# A nanobody against a DUF1540 domain

This site asks a binder to cover exposed hydrophobic side chains while also accommodating the charged groups and loop backbone around them. Burying the former is favorable, but any polar group buried with them loses its water and needs a new partner. The target is a DUF1540 domain-containing protein from unclassified Candidatus Epulonipiscium, and the binder is a nanobody. All structures here are computed, and changes in binding are predictions rather than measurements.

Target: MPRLICNVDTCGHHYDSLCGLNSIGITGSSATTDSETKCSNFITYAGASNSMTGGSLNLDVQCQAVNCTHNERQKCQADFISIAGINAFTESDTECSGFCPK

Starting nanobody: DVQLVESGGGLVQAGGSLGLSCAASGTDSSDDLMGWYRQAPGKQREMVATSASDGTALYADSAKGRFTISRDNAKNTVYLQMNSLKPEDTAVYYCNYIVLLYGGTARTYWGQGTQVTVSS

The two are predicted to dock like this:
């Protein structure tokens, strides 16, 4: 389970540089660059519903980006990653900064 | 209770260098992150660099090649060496400490901030 820093402070799951979820999904099965990946759990703050009592440092990351060297059977095996997307409005404005092409 | 004490900010000319430090006290964790974030007026706070206790580091694209993060684990202190400074680096720089709590959640602590101003 990677350690995860979340820089998407417009996401309803964002908690103080962390994600309030225990598991996230990364999409981009055809991705060749990090900008072609997305966090599929992004939601707007309005209407967000969660059980946030704190953030998670280690997350289960399910990843569709099979061209990433860290992807093993659709799970991320990286040690340390971040999700980027300052001022994101939709999940398409987010990306996995840990993406490393084969 | 965790306390973060930042130092090293100030005024510097473009092209100059500045070193920041942040000492953490009141912690006994070996599985933590220490880092630097910055916030310019009218902008959202953004990560600059983060270091794990094992020395693994992440850098924002804007910091790569110019800034170096390092840690002294014995002093529980994180450093940011900033070189080739530009006016767009002007911001309040915040020390950040993230520690894994008993029971599996993490907690984030912030310093008071130190002003870095880069004049043209």
């Amino acid at each position: 389970m990677p350690r995860l820093i979340c820089n998407v402070d417009t996401c309803g799951h964002h908690y103080d540089s962390l994600c309030g979820l225990n598991s996230i999904g990364i999409t981009g099965s055809s991705a060749t660059t990090d900008s072609e990946t997305k966090c599929s759990n992004f939601i707007t703050y309005a209407g967000a519903s969660n059980s946030m009592t704190g953030g998670s440092l280690n997350l289960d990351v399910q990843c569709q980006a099979v061209n990433c060297t860290h992807n093993e059977r659709q799970k991320c095996q990286a040690d340390f990653i971040s999700i980027a997307g300052i001022n994101a409005f939709t999940e398409s404005d987010t990306e996995c900064s840990g993406f490393c092409p084969k | 209770d965790v306390q973060l004490v930042e130092s090293g900010g100030g005024l510097v000319q473009a092209g100059g260098s500045l070193g920041l430090s942040c000492a953490a006290s009141g912690t006994d964790s070996s599985d933590d992150l220490m880092g630097w974030y910055r916030q310019a007026p009218g902008k959202q706070r953004e990560m600059v660099a983060t270091s794990a206790s094992d020395g693994t580091a992440l850098y924002a694209d804007s910091a790569k090649g110019r800034f170096t993060i390092s840690r002294d684990n014995a002093k529980n202190t994180v450093y940011l060496q900033m070189n080739s400074l530009k006016p767009e680096d002007t911001a309040v720089y915040y020390c950040n400490y993230i520690v894994l709590l008993y029971g599996g959640t993490a907690r984030t602590y912030w310093g008071q901030g130190t002003q870095v101003t880069v004049s043209s």

Numbering is sequential along each chain. Each step is built on and compared with the parent, the best design so far. Changed residues always belong to the binder.

## CDR2 and the target's strands

Step 1 is T50S, at a CDR2 threonine resting against target F80. The sequence containing it is predicted to bind about as tightly, so the parent stays. Serine still meets F80, suggesting that the methyl group is dispensable.

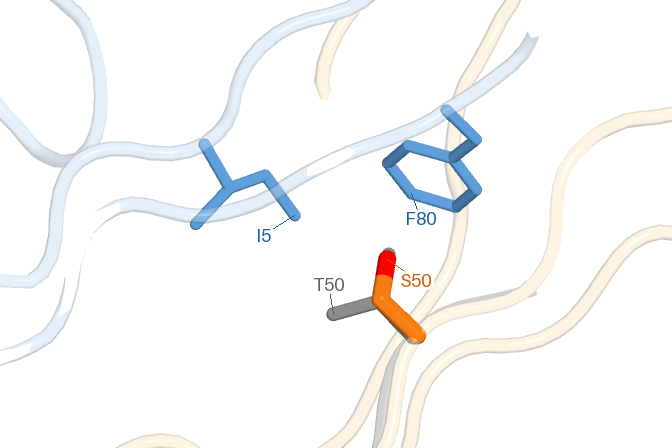
T50S beside target I5 and F80, with the old side chain gray, the new one orange and target residues blue. In every panel, a dashed line is a polar contact in that particular model; a bond that most other predictions lack is treated as absent in the text.

## CDR3 and the target's loops

Step 2 is T108Y. This CDR3 threonine lies against target D16 and hydrogen-bonds to its backbone. The variant is expected to bind far less strongly and is dropped. No reliable docked arrangement emerges; the ring may be too large for a spot so near the target's main chain.

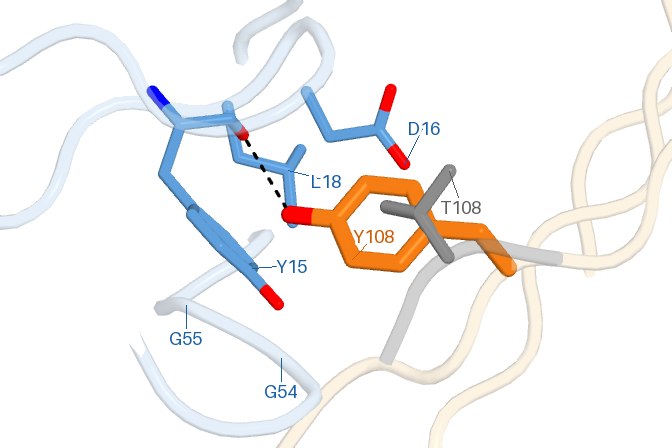
T108Y with target Y15, D16, L18, G54 and G55.

Step 3 is I98R+A106S, both in CDR3. I98 touches target L18, while A106 touches target L57 and makes a backbone hydrogen bond with target G55. The variant is predicted to bind much worse and is discarded. Its placement is uncertain. A charge against leucine could be costly, as could an added hydroxyl at 106, and the two cannot be separated.

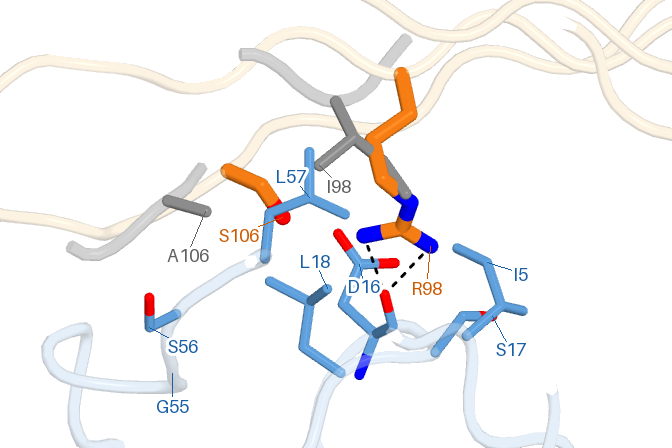
I98R+A106S near target I5, D16 to L18 and G55 to L57.

Step 4, L33W+T108Y, replaces the CDR1 leucine that covers target I5, L57 and F80, along with the threonine at target D16. In the model the complex is greatly destabilized, and the parent stays. Again there is no dependable binding geometry. T108Y does this alone, so little is learned about tryptophan.

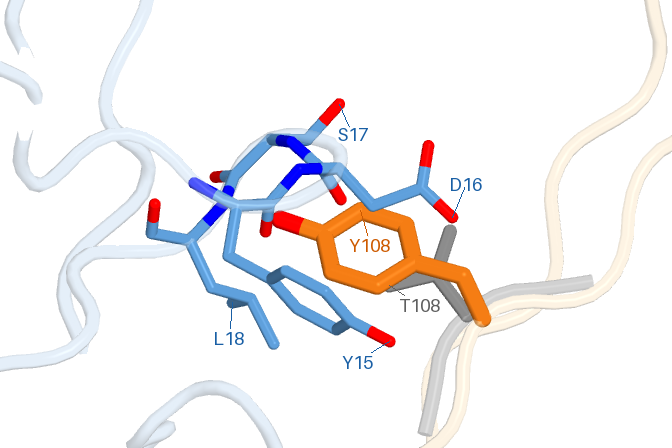
T108Y, with the variant laid onto the parent's pose, beside target Y15 to L18.

Step 5 is L101D+G103Y, at CDR3 positions with no lasting target contact. It is predicted to be a neutral change and is not kept. Neither new residue engages the target, which likely explains the tolerance. Framework Q44 gains hydrogen bonds to target D9 and N87 without evident benefit.

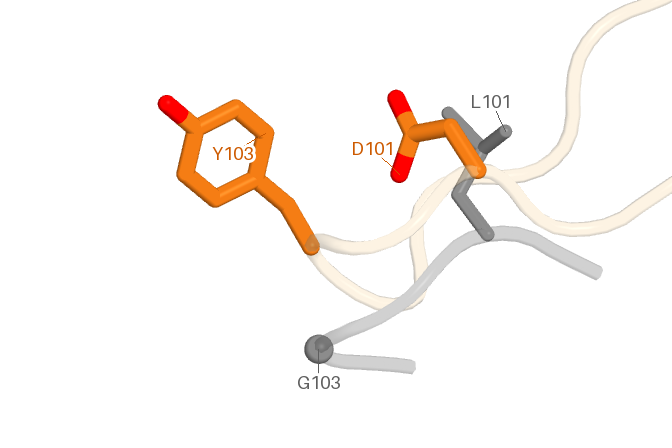
L101D+G103Y, with no target residue close enough to draw.

## The hydrophobic patch and its rim

Step 6 is L33V+T105R. L33 sits on target I5, L57 and F80, and T105 in CDR3 only grazes target G55. The computed result is tighter binding, and this becomes the parent. Valine gives up I5 but keeps L57 and F80, while arginine hydrogen-bonds to target S56 and the backbone of G20 and G54. Binder A52 also reaches target R3. Either an easier fit at 33 or the new polar bonds could be responsible.

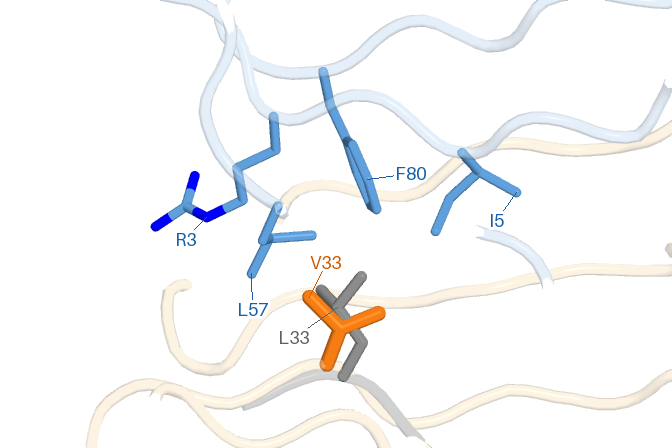
L33V with target R3, I5, L57 and F80.

Step 7 is V33Y+T50W. Both old residues contact target F80, and V33 also meets target L57. This sequence is expected to bind far more loosely and is set aside. It cannot be placed with confidence, plausibly because two large rings crowd a patch that small side chains already cover.

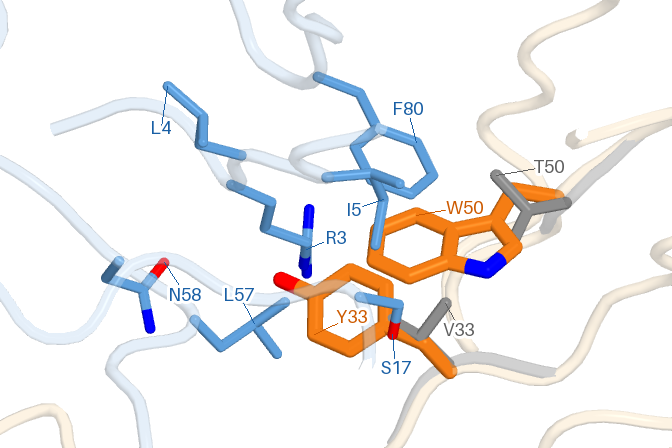
V33Y+T50W, laid onto the parent's pose, near target R3, I5, L57 and F80.

Step 8, V33R+T56S, changes that same valine and a CDR2 threonine that leans on target F80. The variant is predicted to bind much less strongly, so the parent stands. The docking is again unresolved. Arginine on a hydrophobic patch near target R3 is the natural suspect, though it is not tested alone.

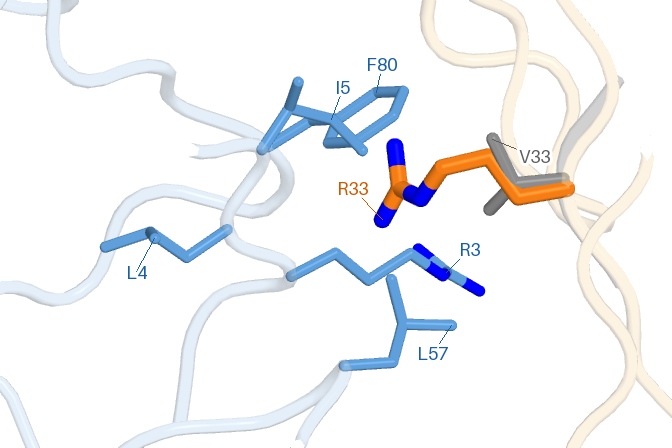
V33R, laid onto the parent's pose, near target R3, I5, L57 and F80.

Step 9 is A57N+R105H. Binder A57 in CDR2 just brushes target F80, and R105 bonds to target G20, G54 and S56. The variant is predicted to bind worse and is not kept. Asparagine remains peripheral, while histidine trades arginine's bonds for one to the backbone of target T53. That trade may matter, but asparagine could share the cost.

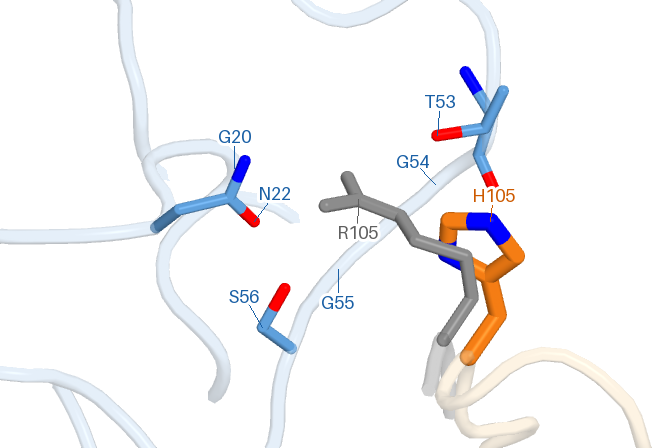
R105H with target G20, N22 and T53 to S56.

Step 10 is T50S+D54S, in CDR2. T50 touches target F80, and D54 forms a salt bridge with target R3. In the model the complex is stabilized, giving a new parent. S50 keeps F80, and binder S54 and T56 now hydrogen-bond to target D79, while R105 loses its bond to target G20. Since T50S was neutral on the starting design, D54S is the likelier contributor: a hydroxyl can pair with D79, where a carboxylate would be repelled.

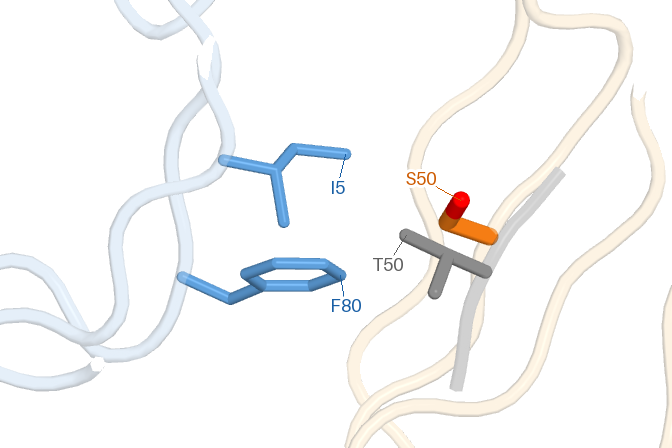
T50S with target I5 and F80.

Step 11 is D31Y+T56K. D31 in CDR1 has a salt bridge to target R3, and T56 bonds to target D79 while touching F80. The pair is expected to be neutral, and the parent stays. Tyrosine finds no steady partner, and lysine keeps only F80. Binder D32 takes over the salt bridge to R3, which may offset the losses.

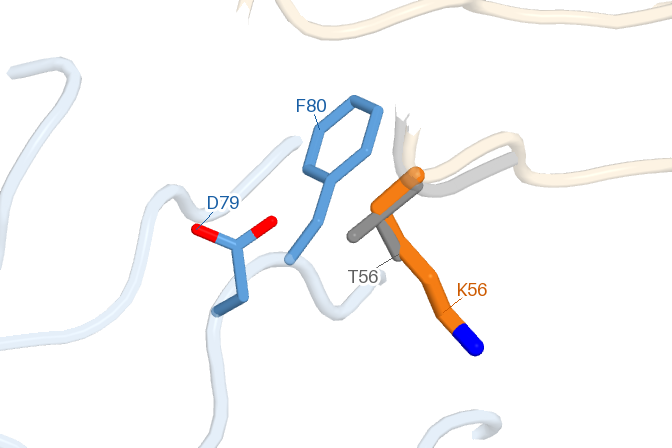
T56K with target D79 and F80.

## CDR3 along the target's G55 to N58 segment

Step 12 is V33K+A106V. V33 contacts target L57 and F80; A106 touches L57 and pairs with the backbone of target G55. Much weaker binding is computed, and the variant is dropped. No trustworthy complex forms in the model. Lysine may bury a charge, valine may obstruct the backbone pairing, or both.

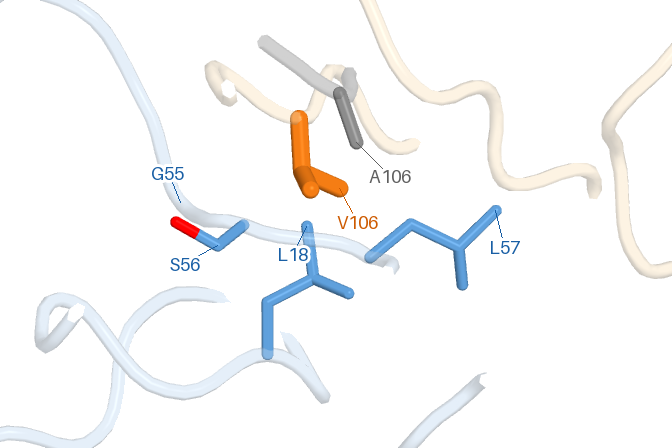
A106V, laid onto the parent's pose, beside target L18 and G55 to L57.

Step 13 is R105N. In this parent the arginine only skims target G54 and G55. The sequence is predicted to bind with about the same tightness, so arginine stays. Asparagine is equally marginal, suggesting that the bonds seen in step 6 are not essential here.

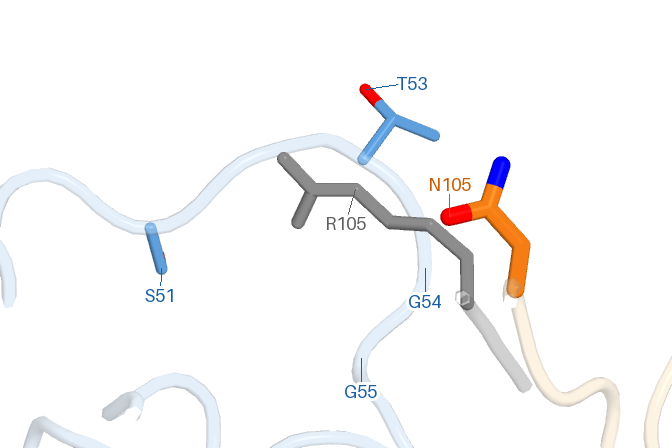
R105N with target S51, T53, G54 and G55.

Step 14 is A106G, which removes the methyl group touching target L57 from the residue paired with target G55. The variant is predicted to bind more strongly and becomes the parent. The G55 bond survives, binder G104 gains a backbone hydrogen bond with L57, and binder I98 and M47 reach target L57 and N7, respectively. Glycine seems to let CDR3 settle closer along the target's main chain.

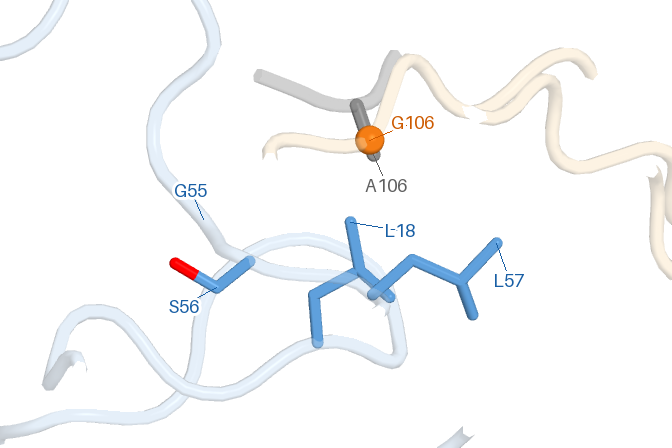
A106G with target L18 and G55 to L57.

Step 15 is T56S+G106A. T56 contacts target D79 and F80, and G106 pairs with target G55. The variant is predicted to bind worse and is discarded. Both new residues keep those contacts, but binder G104 loses its backbone bonds to target L57 and N58. This mirrors step 14 and points to the restored methyl group, although T56S may contribute.

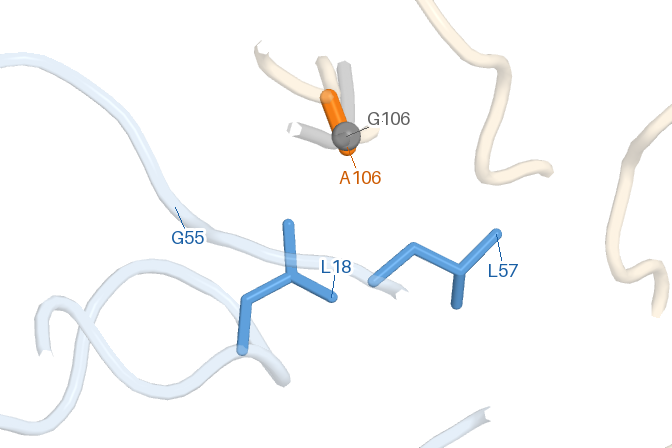
G106A with target L18, G55 and L57.

Step 16 is G104T, at the glycine bonded to the backbone of target L57 and N58. The modeled complex is essentially unaffected, and glycine stays. Threonine keeps the L57 bond and rests against N58 instead of bonding to it, apparently an even exchange.

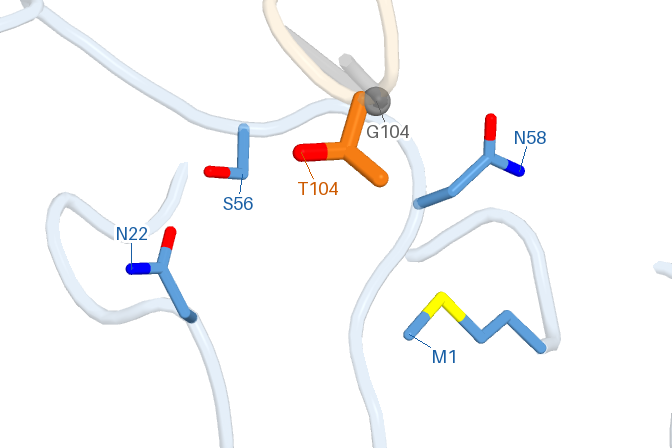
G104T with target M1, N22, S56 and N58.

## The F80 patch and the D16 loop

Step 17 is S50F+T108K. S50 touches target F80, and T108 lies against target D16, bonded to its backbone. This is predicted to be a far worse binder and is not kept. Phenylalanine still meets F80, and lysine keeps the backbone bond while adding a salt bridge to D16, a hydrogen bond to target S17 and contact with target L18. Binder L58 loses target S82, but the contacts do not explain so large a decline.

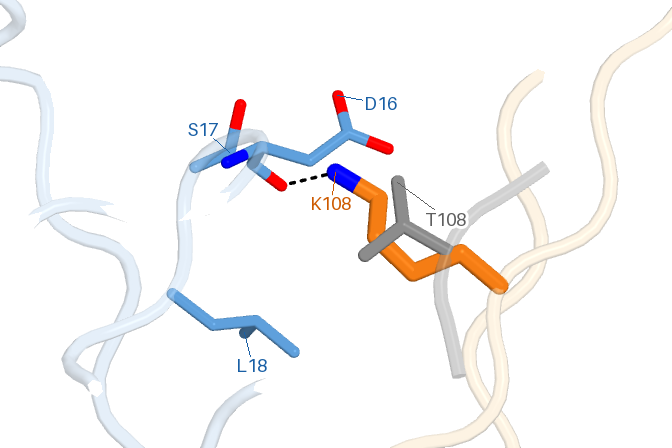
T108K with target D16, S17 and L18.

## What the target wants

The best design comes from step 14 and carries L33V+T50S+D54S+T105R+A106G. It is predicted to bind far better than the start, with a confidently modeled interface.

Final nanobody: DVQLVESGGGLVQAGGSLGLSCAASGTDSSDDVMGWYRQAPGKQREMVASSASSGTALYADSAKGRFTISRDNAKNTVYLQMNSLKPEDTAVYYCNYIVLLYGGRGRTYWGQGTQVTVSS

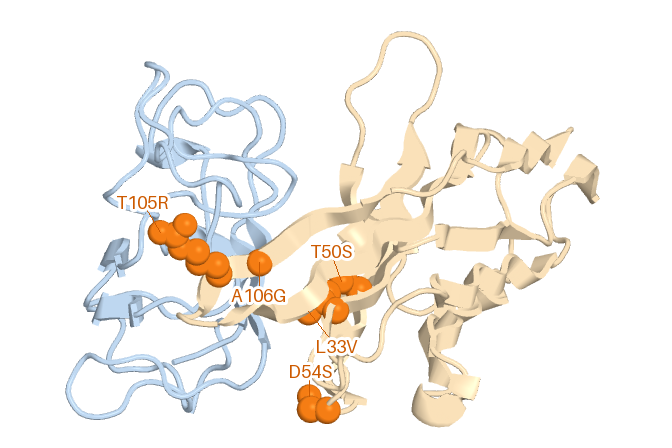
The final complex, with the target pale blue, the binder pale orange and side chains that differ from the start as orange spheres.

The predictions favor compact, uncharged side chains over target L57 and F80: valine at binder 33 and serine or threonine at 50, with L58, I98 and L100 extending the hydrophobic cover. At the rim they favor hydroxyls at binder 54 and 56 facing target D79, and an acidic CDR1 residue for target R3.

Along target G55 to N58, the models favor backbone pairing through binder 104 and 106, with glycine at 106 as the one gain traced to a single change. Binder T108 and framework W110 hold target D16, and framework Y37 bonds to target N7 and S17. Binder positions 101, 103 and, in the later parent, 105 look tolerant.

The predictions argue against tyrosine at binder 108. They also disfavor aromatics at 33 or 50 and positive charges at 33, 98 or 108, though each of these appears only alongside another change.